Target, polymerase beta nucleotidyltransferase domain-containing protein: MKDDLRREIESALREENFTLVKIILFGSRARGNHTSESDWDILIVVKEQLSPVKKRDIWLKIYRALHRKFPGNSFDIIIKSEQEFESEKSVVNTISSEAMKEGILL

Starting design, an 80-residue minibinder: SELDRLLRRKLRKFKRYLRRYYPEEAEAIESYDDETITVEDVANSNFYDVVYSINERYFHDQYVQDFYFFLEFALEELAQ

A model of the two together, with the target as the first chain:
Amino acid sequence: MKDDLRREIESALREENFTLVKIILFGSRARGNHTSESDWDILIVVKEQLSPVKKRDIWLKIYRALHRKFPGNSFDIIIKSEQEFESEKSVVNTISSEAMKEGILL
Amino acid sequence: SELDRLLRRKLRKFKRYLRRYYPEEAEAIESYDDETITVEDVANSNFYDVVYSINERYFHDQYVQDFYFFLEFALEELAQ
Repeated sequence: MKDDLRREIESALREENFTLVKIILFGSRARGNHTSESDWDILIVVKEQLSPVKKRDIWLKIYRALHRKFPGNSFDIIIKSEQEFESEKSVVNTISSEAMKEGILL
Repeated sequence: SELDRLLRRKLRKFKRYLRRYYPEEAEAIESYDDETITVEDVANSNFYDVVYSINERYFHDQYVQDFYFFLEFALEELAQ
């Protein structure tokens, strides 16, 4: 399933001319203390800067693709530019830093 | 429907998040029943507008943004 998640996300990003840098699974599923009903907490890092409109559009495209492929699953999707991720990953209590601590690369 | 089940799950998580970090905002959405709400209920009520206002106020909060985008997704799916 993790390989399929990466493929769907990468495909959606490519269609919108975004460059995937990395995908990090975090939260309970990364820690291994999840249930079958637990969310998939997913941080997606792209090379390009993201305007609010582009972030919304790519978020919707990704969510639609994941929902169609994995209809019984709930996803929390966070999209950050590489610049945002690099600036935040060393800052306490950011999503990027939490993903660095516990995350699994997809 | 599957979409209604996802909405309920996400709303329960969102309510917990708001209670913890933005308790006054949590009060704005507590009246929407997270065990029975449907996407059609969202479309026929002020719920979307309430969440939109929260998202405008806390536009840097990624979890608030995720729930707001999910509502947009759900409404688009209903319209199809």

All structures and binding outcomes here are computed predictions, not experimental measurements.

## Variant 1: R9K + Q80L

With R9K + Q80L, predicted binding stays put. In the binder's first helix, K9 keeps the arginine's packing against target S74, and adds a salt bridge to D39 and a hydrogen bond to the E37 backbone. The binder's last residue, previously without a steady contact, now grazes target R68. Neither substitution is kept.

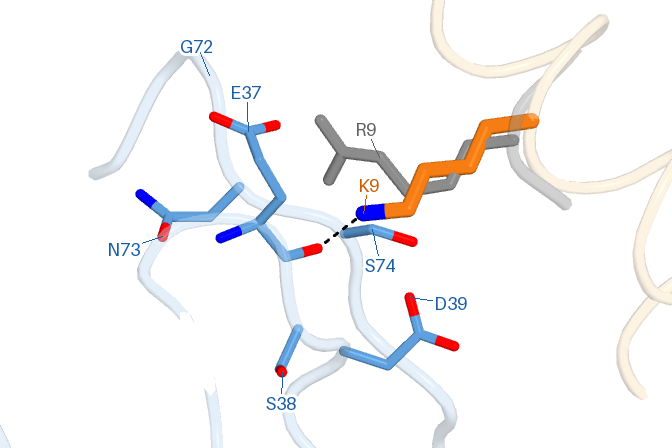
R9K beside target E37, D39 and S74, with the old side chain gray, the new one orange and target residues blue. Dashes in these pictures mark polar contacts in a single prediction; the text goes by what most predictions agree on, which may be fewer bonds.

## Variant 2: E2R

Carrying E2R, the binder probably binds no differently from the starting design. In the first helix, R2 still rests against target P71 but lacks the glutamate's hydrogen bond to the G72 backbone, which suggests that bond is dispensable here. E2 stays.

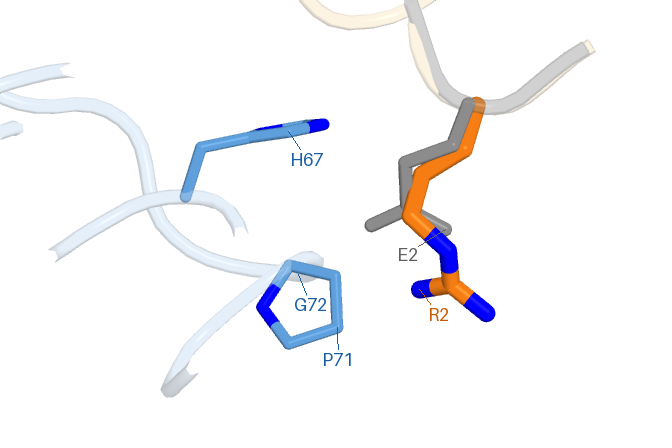
E2R with target H67, P71 and G72.

## Variant 3: E2F + F70V

The E2F + F70V variant is predicted to associate far less readily than the starting design. Binder F2 trades the glutamate's contacts for packing against target H67, G72 and N73. In the fifth helix, F70 lay against target Y63, whereas the smaller V70 touches W59. Binder L6, K10 and D66 also lose packing contacts. Removing the ring at 70 may unsettle the interface, but the two effects cannot be separated. Both substitutions are dropped.

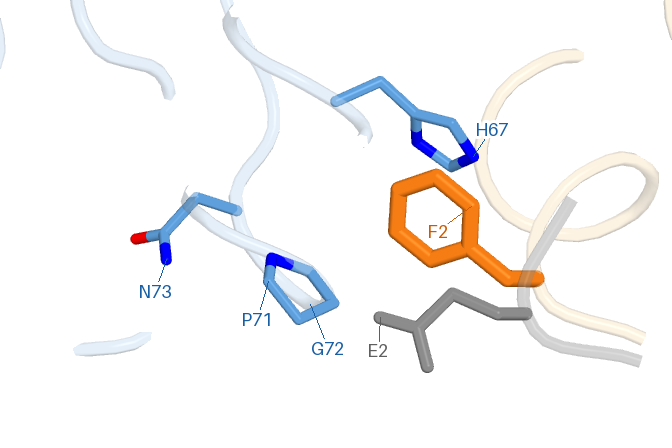
E2F with target H67, P71, G72 and N73.

## Variant 4: F69W

The F69W variant is modelled as no different in binding from the starting design. Binder F69, in the fifth helix, packs against target R56 and W59. The larger tryptophan keeps both and reaches K55, so there appears to be room for it, though no reward. F69 stays.

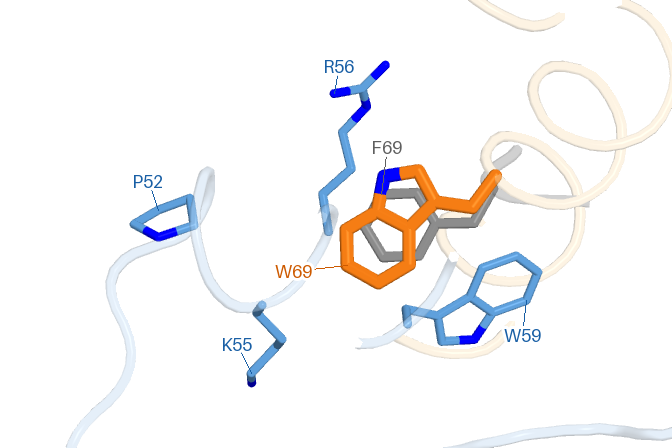
F69W with target K55, R56 and W59.

## Variant 5: Y63R

The Y63R variant is expected to show stronger binding than the starting design. Binder Y63, in the fifth helix, packs against target I95. Arginine preserves that contact and adds a salt bridge to target E98, so its long, positively charged side chain plausibly suits a hydrophobic spot with an acid nearby. Binder E77 also gains a salt bridge to target R68. This becomes the best design so far.

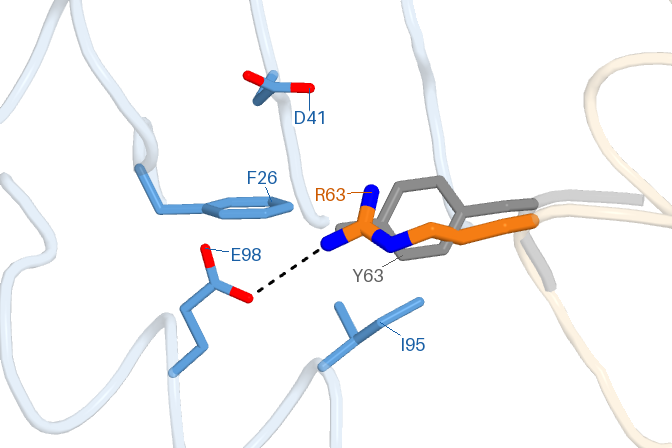
Y63R with target F26, D41, I95 and E98.

## Variant 6: E2R

Given E2R, now on top of Y63R, predicted binding drops. Binder E2 packed against target H67 and hydrogen-bonded to the G72 backbone, while R2 only brushes P71. Binder R9 gains a salt bridge to target E37, and binder E77 loses its bridge to R68. The same substitution was neutral earlier, and the contacts do not clearly explain the difference. E2 stays.

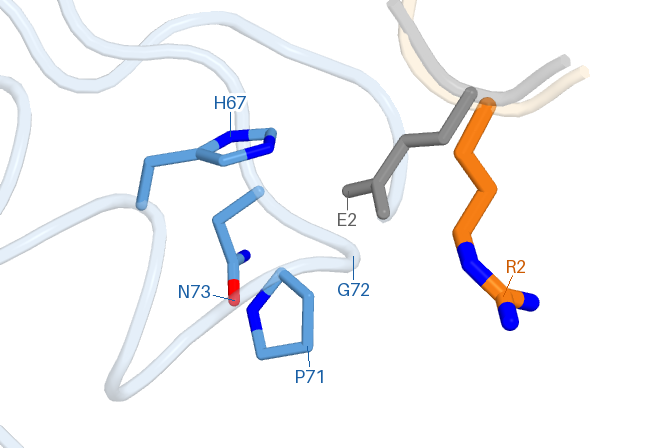
E2R with target H67, P71, G72 and N73.

## Variant 7: A26L + E72I

With A26L + E72I, predicted binding goes up. Binder position 26, in the second helix, makes no steady target contact as either residue. In the fifth helix, I72 gives up the glutamate's salt bridge to target R56 but packs against both R56 and L60. Binder R63 also gains a salt bridge to target D41. Hydrophobic contact with L60 may be worth more than the lost charge pair, although L26 could contribute through the binder's fold. Both are carried forward.

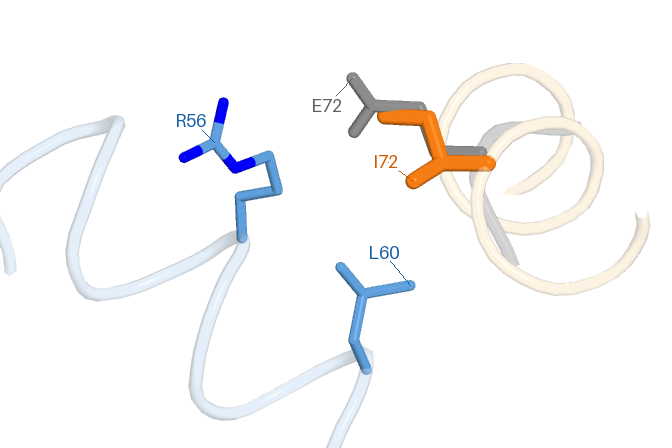
E72I with target R56 and L60.

## Variant 8: R9Y + F73N

Carrying R9Y + F73N, the binder is probably far weaker than the best design so far. No reliable bound arrangement emerges, so only the old contacts can be described. Binder R9 formed a salt bridge with target D39 and a hydrogen bond to the E37 backbone. Binder F73, in the fifth helix, packed against target Y63, R64 and H67. Tyrosine lacks the charge and asparagine the broad ring, and either loss could be responsible. Neither substitution is kept.

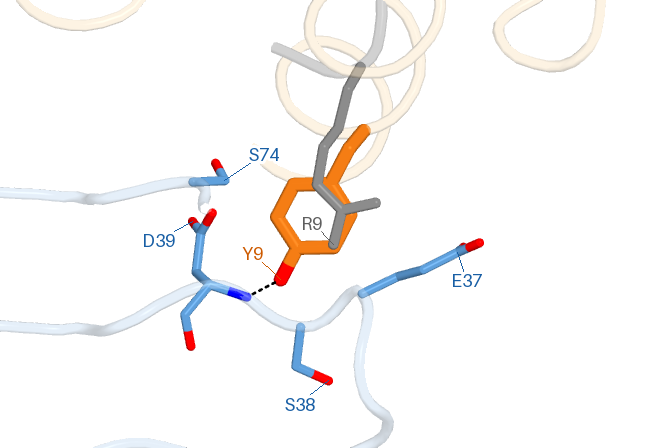
R9Y with target E37, S38, D39 and S74.

## Variant 9: L6Q + Q62V

The L6Q + Q62V variant is predicted to associate about as readily as the best design so far. In the first helix, Q6 retains the leucine's packing on target S74 and adds hydrogen bonds to Y63, H67 and the N73 backbone. In the fifth, V62 keeps contact with target I78 but loses K80. Gains and losses may cancel, or both may be minor. The pair is set aside.

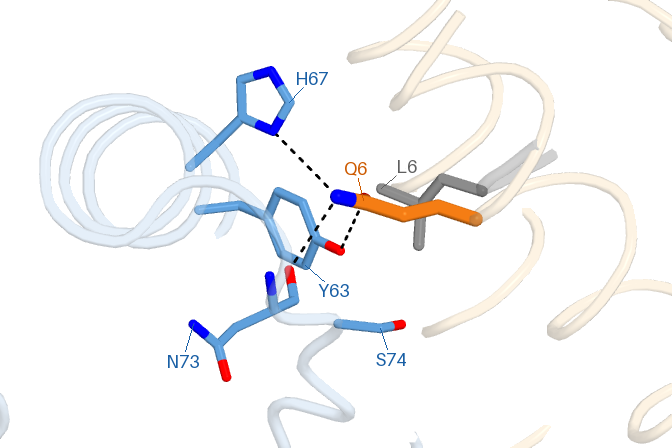
L6Q with target Y63, H67, N73 and S74.

## Variant 10: F69L

The F69L variant is computed to be a weaker binder than the best design so far. Binder F69 now spans target K55, R56 and W59, and leucine reaches only the last two. Since tryptophan was tolerated, the position seems to prefer a broad aromatic face against this indole and these long basic side chains. F69 stays.

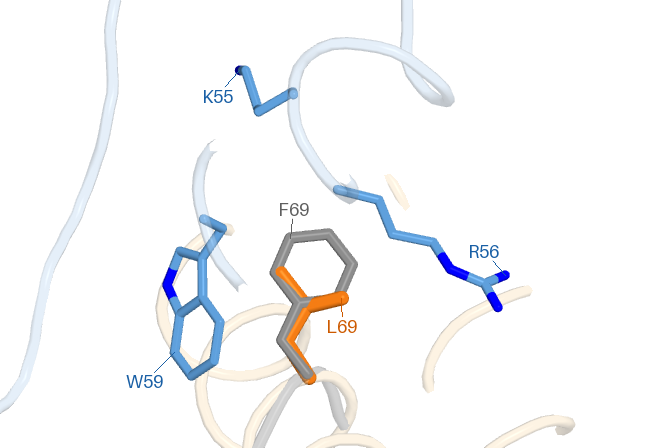
F69L with target K55, R56 and W59.

## Variant 11: D66M

The D66M variant is expected to bind more strongly than the best design so far. Binder D66, in the fifth helix, hydrogen-bonded to target W59 and the I77 backbone, but sat close to the like charge of D76. Neutral methionine packs against D76 and I78 instead. Relief of repulsion and added packing likely outweigh the lost bonds. Binder K10 and Q62 gain hydrogen bonds to target S74 and K55, respectively, while binder R63 loses its bridge to D41. M66 is carried forward.

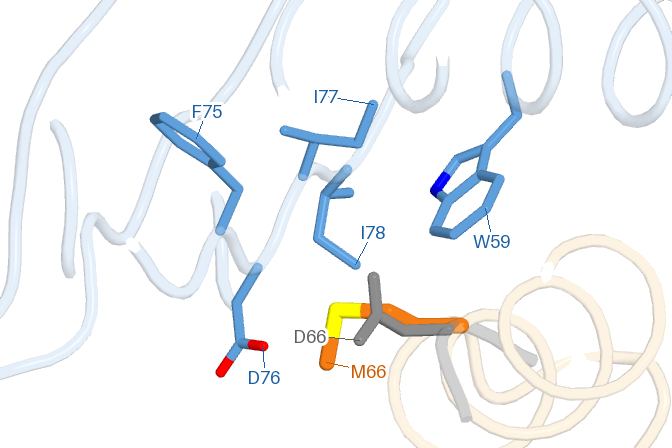
D66M with target W59, D76, I77 and I78.

## Variant 12: F73Y

Given F73Y, predicted binding stays level. Binder Y73 preserves the ring's packing against target Y63, R64 and H67 and adds a hydrogen bond to H67. That bond may merely replace one to water. F73 stays.

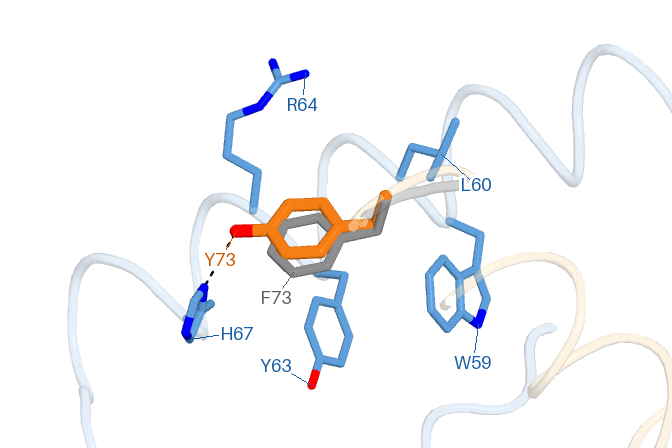
F73Y with target Y63, R64 and H67.

## Variant 13: E2N

With E2N, predicted binding holds steady. Binder N2 hydrogen-bonds to the backbone of target P71 instead of G72. Binder R5 gains a salt bridge to target E37, while binder E77 loses its bridge to R68. These contacts appear exchangeable, and E2 stays.

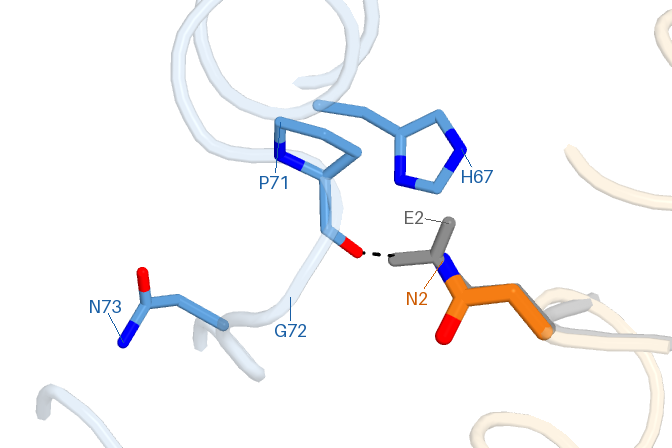
E2N with target H67, P71, G72 and N73.

## Variant 14: I72V

Carrying I72V, the binder probably matches the best design so far. The shorter valine loses target R56 but still packs against L60, suggesting that L60 is the more important partner. I72 stays.

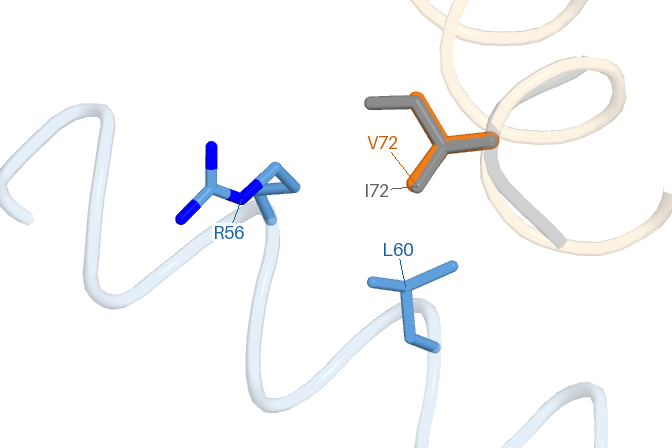
I72V with target R56 and L60.

## Variant 15: E2Q + R5W

The E2Q + R5W variant is predicted to associate about as readily as the best design so far. Binder Q2 loses the hydrogen bond to the target's G72 backbone and only skims that region. One helical turn along, binder R5 lightly touched target E37 and G72, whereas W5 packs against S74. The added bulk brings no evident net benefit, and neither substitution is kept.

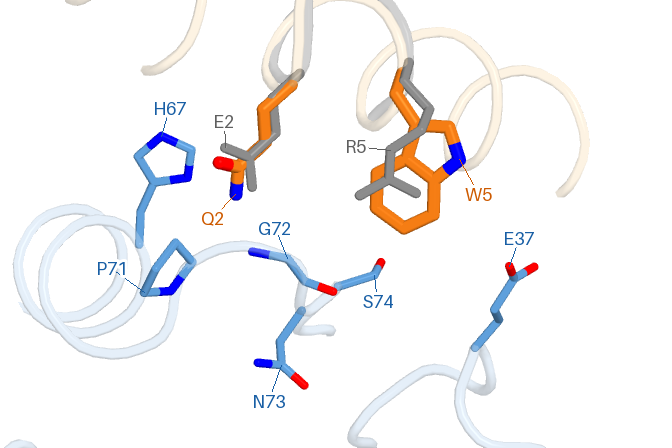
E2Q + R5W with target E37, H67, P71, G72, N73 and S74.

## Variant 16: L6I

The L6I variant is modelled as no different in binding from the best design so far. Binder I6 packs against target S74 just as leucine did. Binder R5 and R9 gain contacts around target E37, while binder E2, I72 and E77 each lose one, apparently an even exchange. L6 stays.

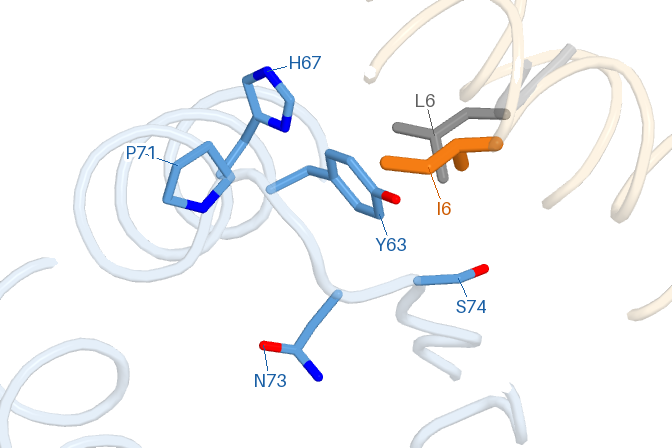
L6I with target Y63, H67, N73 and S74.

## What the predictions favor

The best design overall carries A26L + Y63R + D66M + E72I. It has a confidently modelled interface and is predicted to bind far better than the start.

Final sequence: SELDRLLRRKLRKFKRYLRRYYPEELEAIESYDDETITVEDVANSNFYDVVYSINERYFHDQRVQMFYFFLIFALEELAQ

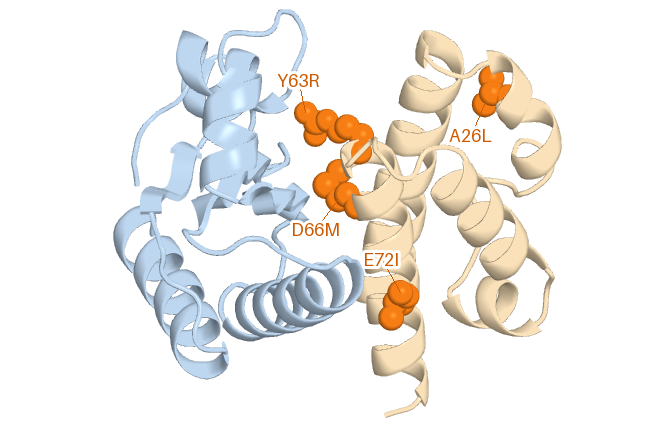
The whole final complex, with the target pale blue, the binder pale orange and side chains that differ from the start as orange spheres.

The binder's first and fifth helices carry the interface. In the first, the models place basic residues at 9, 10 and 13 against the target's acidic D39, D41 and D76, although 10 and 13 were never varied. Substitutions at 2, 5 and 6 brought no predicted gain.

In the fifth helix, the predictions favor arginine at 63, near target I95 and E98, and a neutral, hydrophobic residue at 66, against D76 and I78. They favor an aromatic ring at 69, over K55, R56 and W59, and isoleucine or valine at 72, against L60, though I72 arrived together with L26. Binder E76 and E77, also never varied, pair with target R64 and R68.

The predictions argue against an acid beside target D76 and against shrinking binder F69 to leucine. Keeping rings at binder 70 and 73 and a positive charge at 9 looks prudent, though each was lost only alongside another substitution. Extra hydrogen bonds or bulk do not by themselves ensure stronger predicted binding.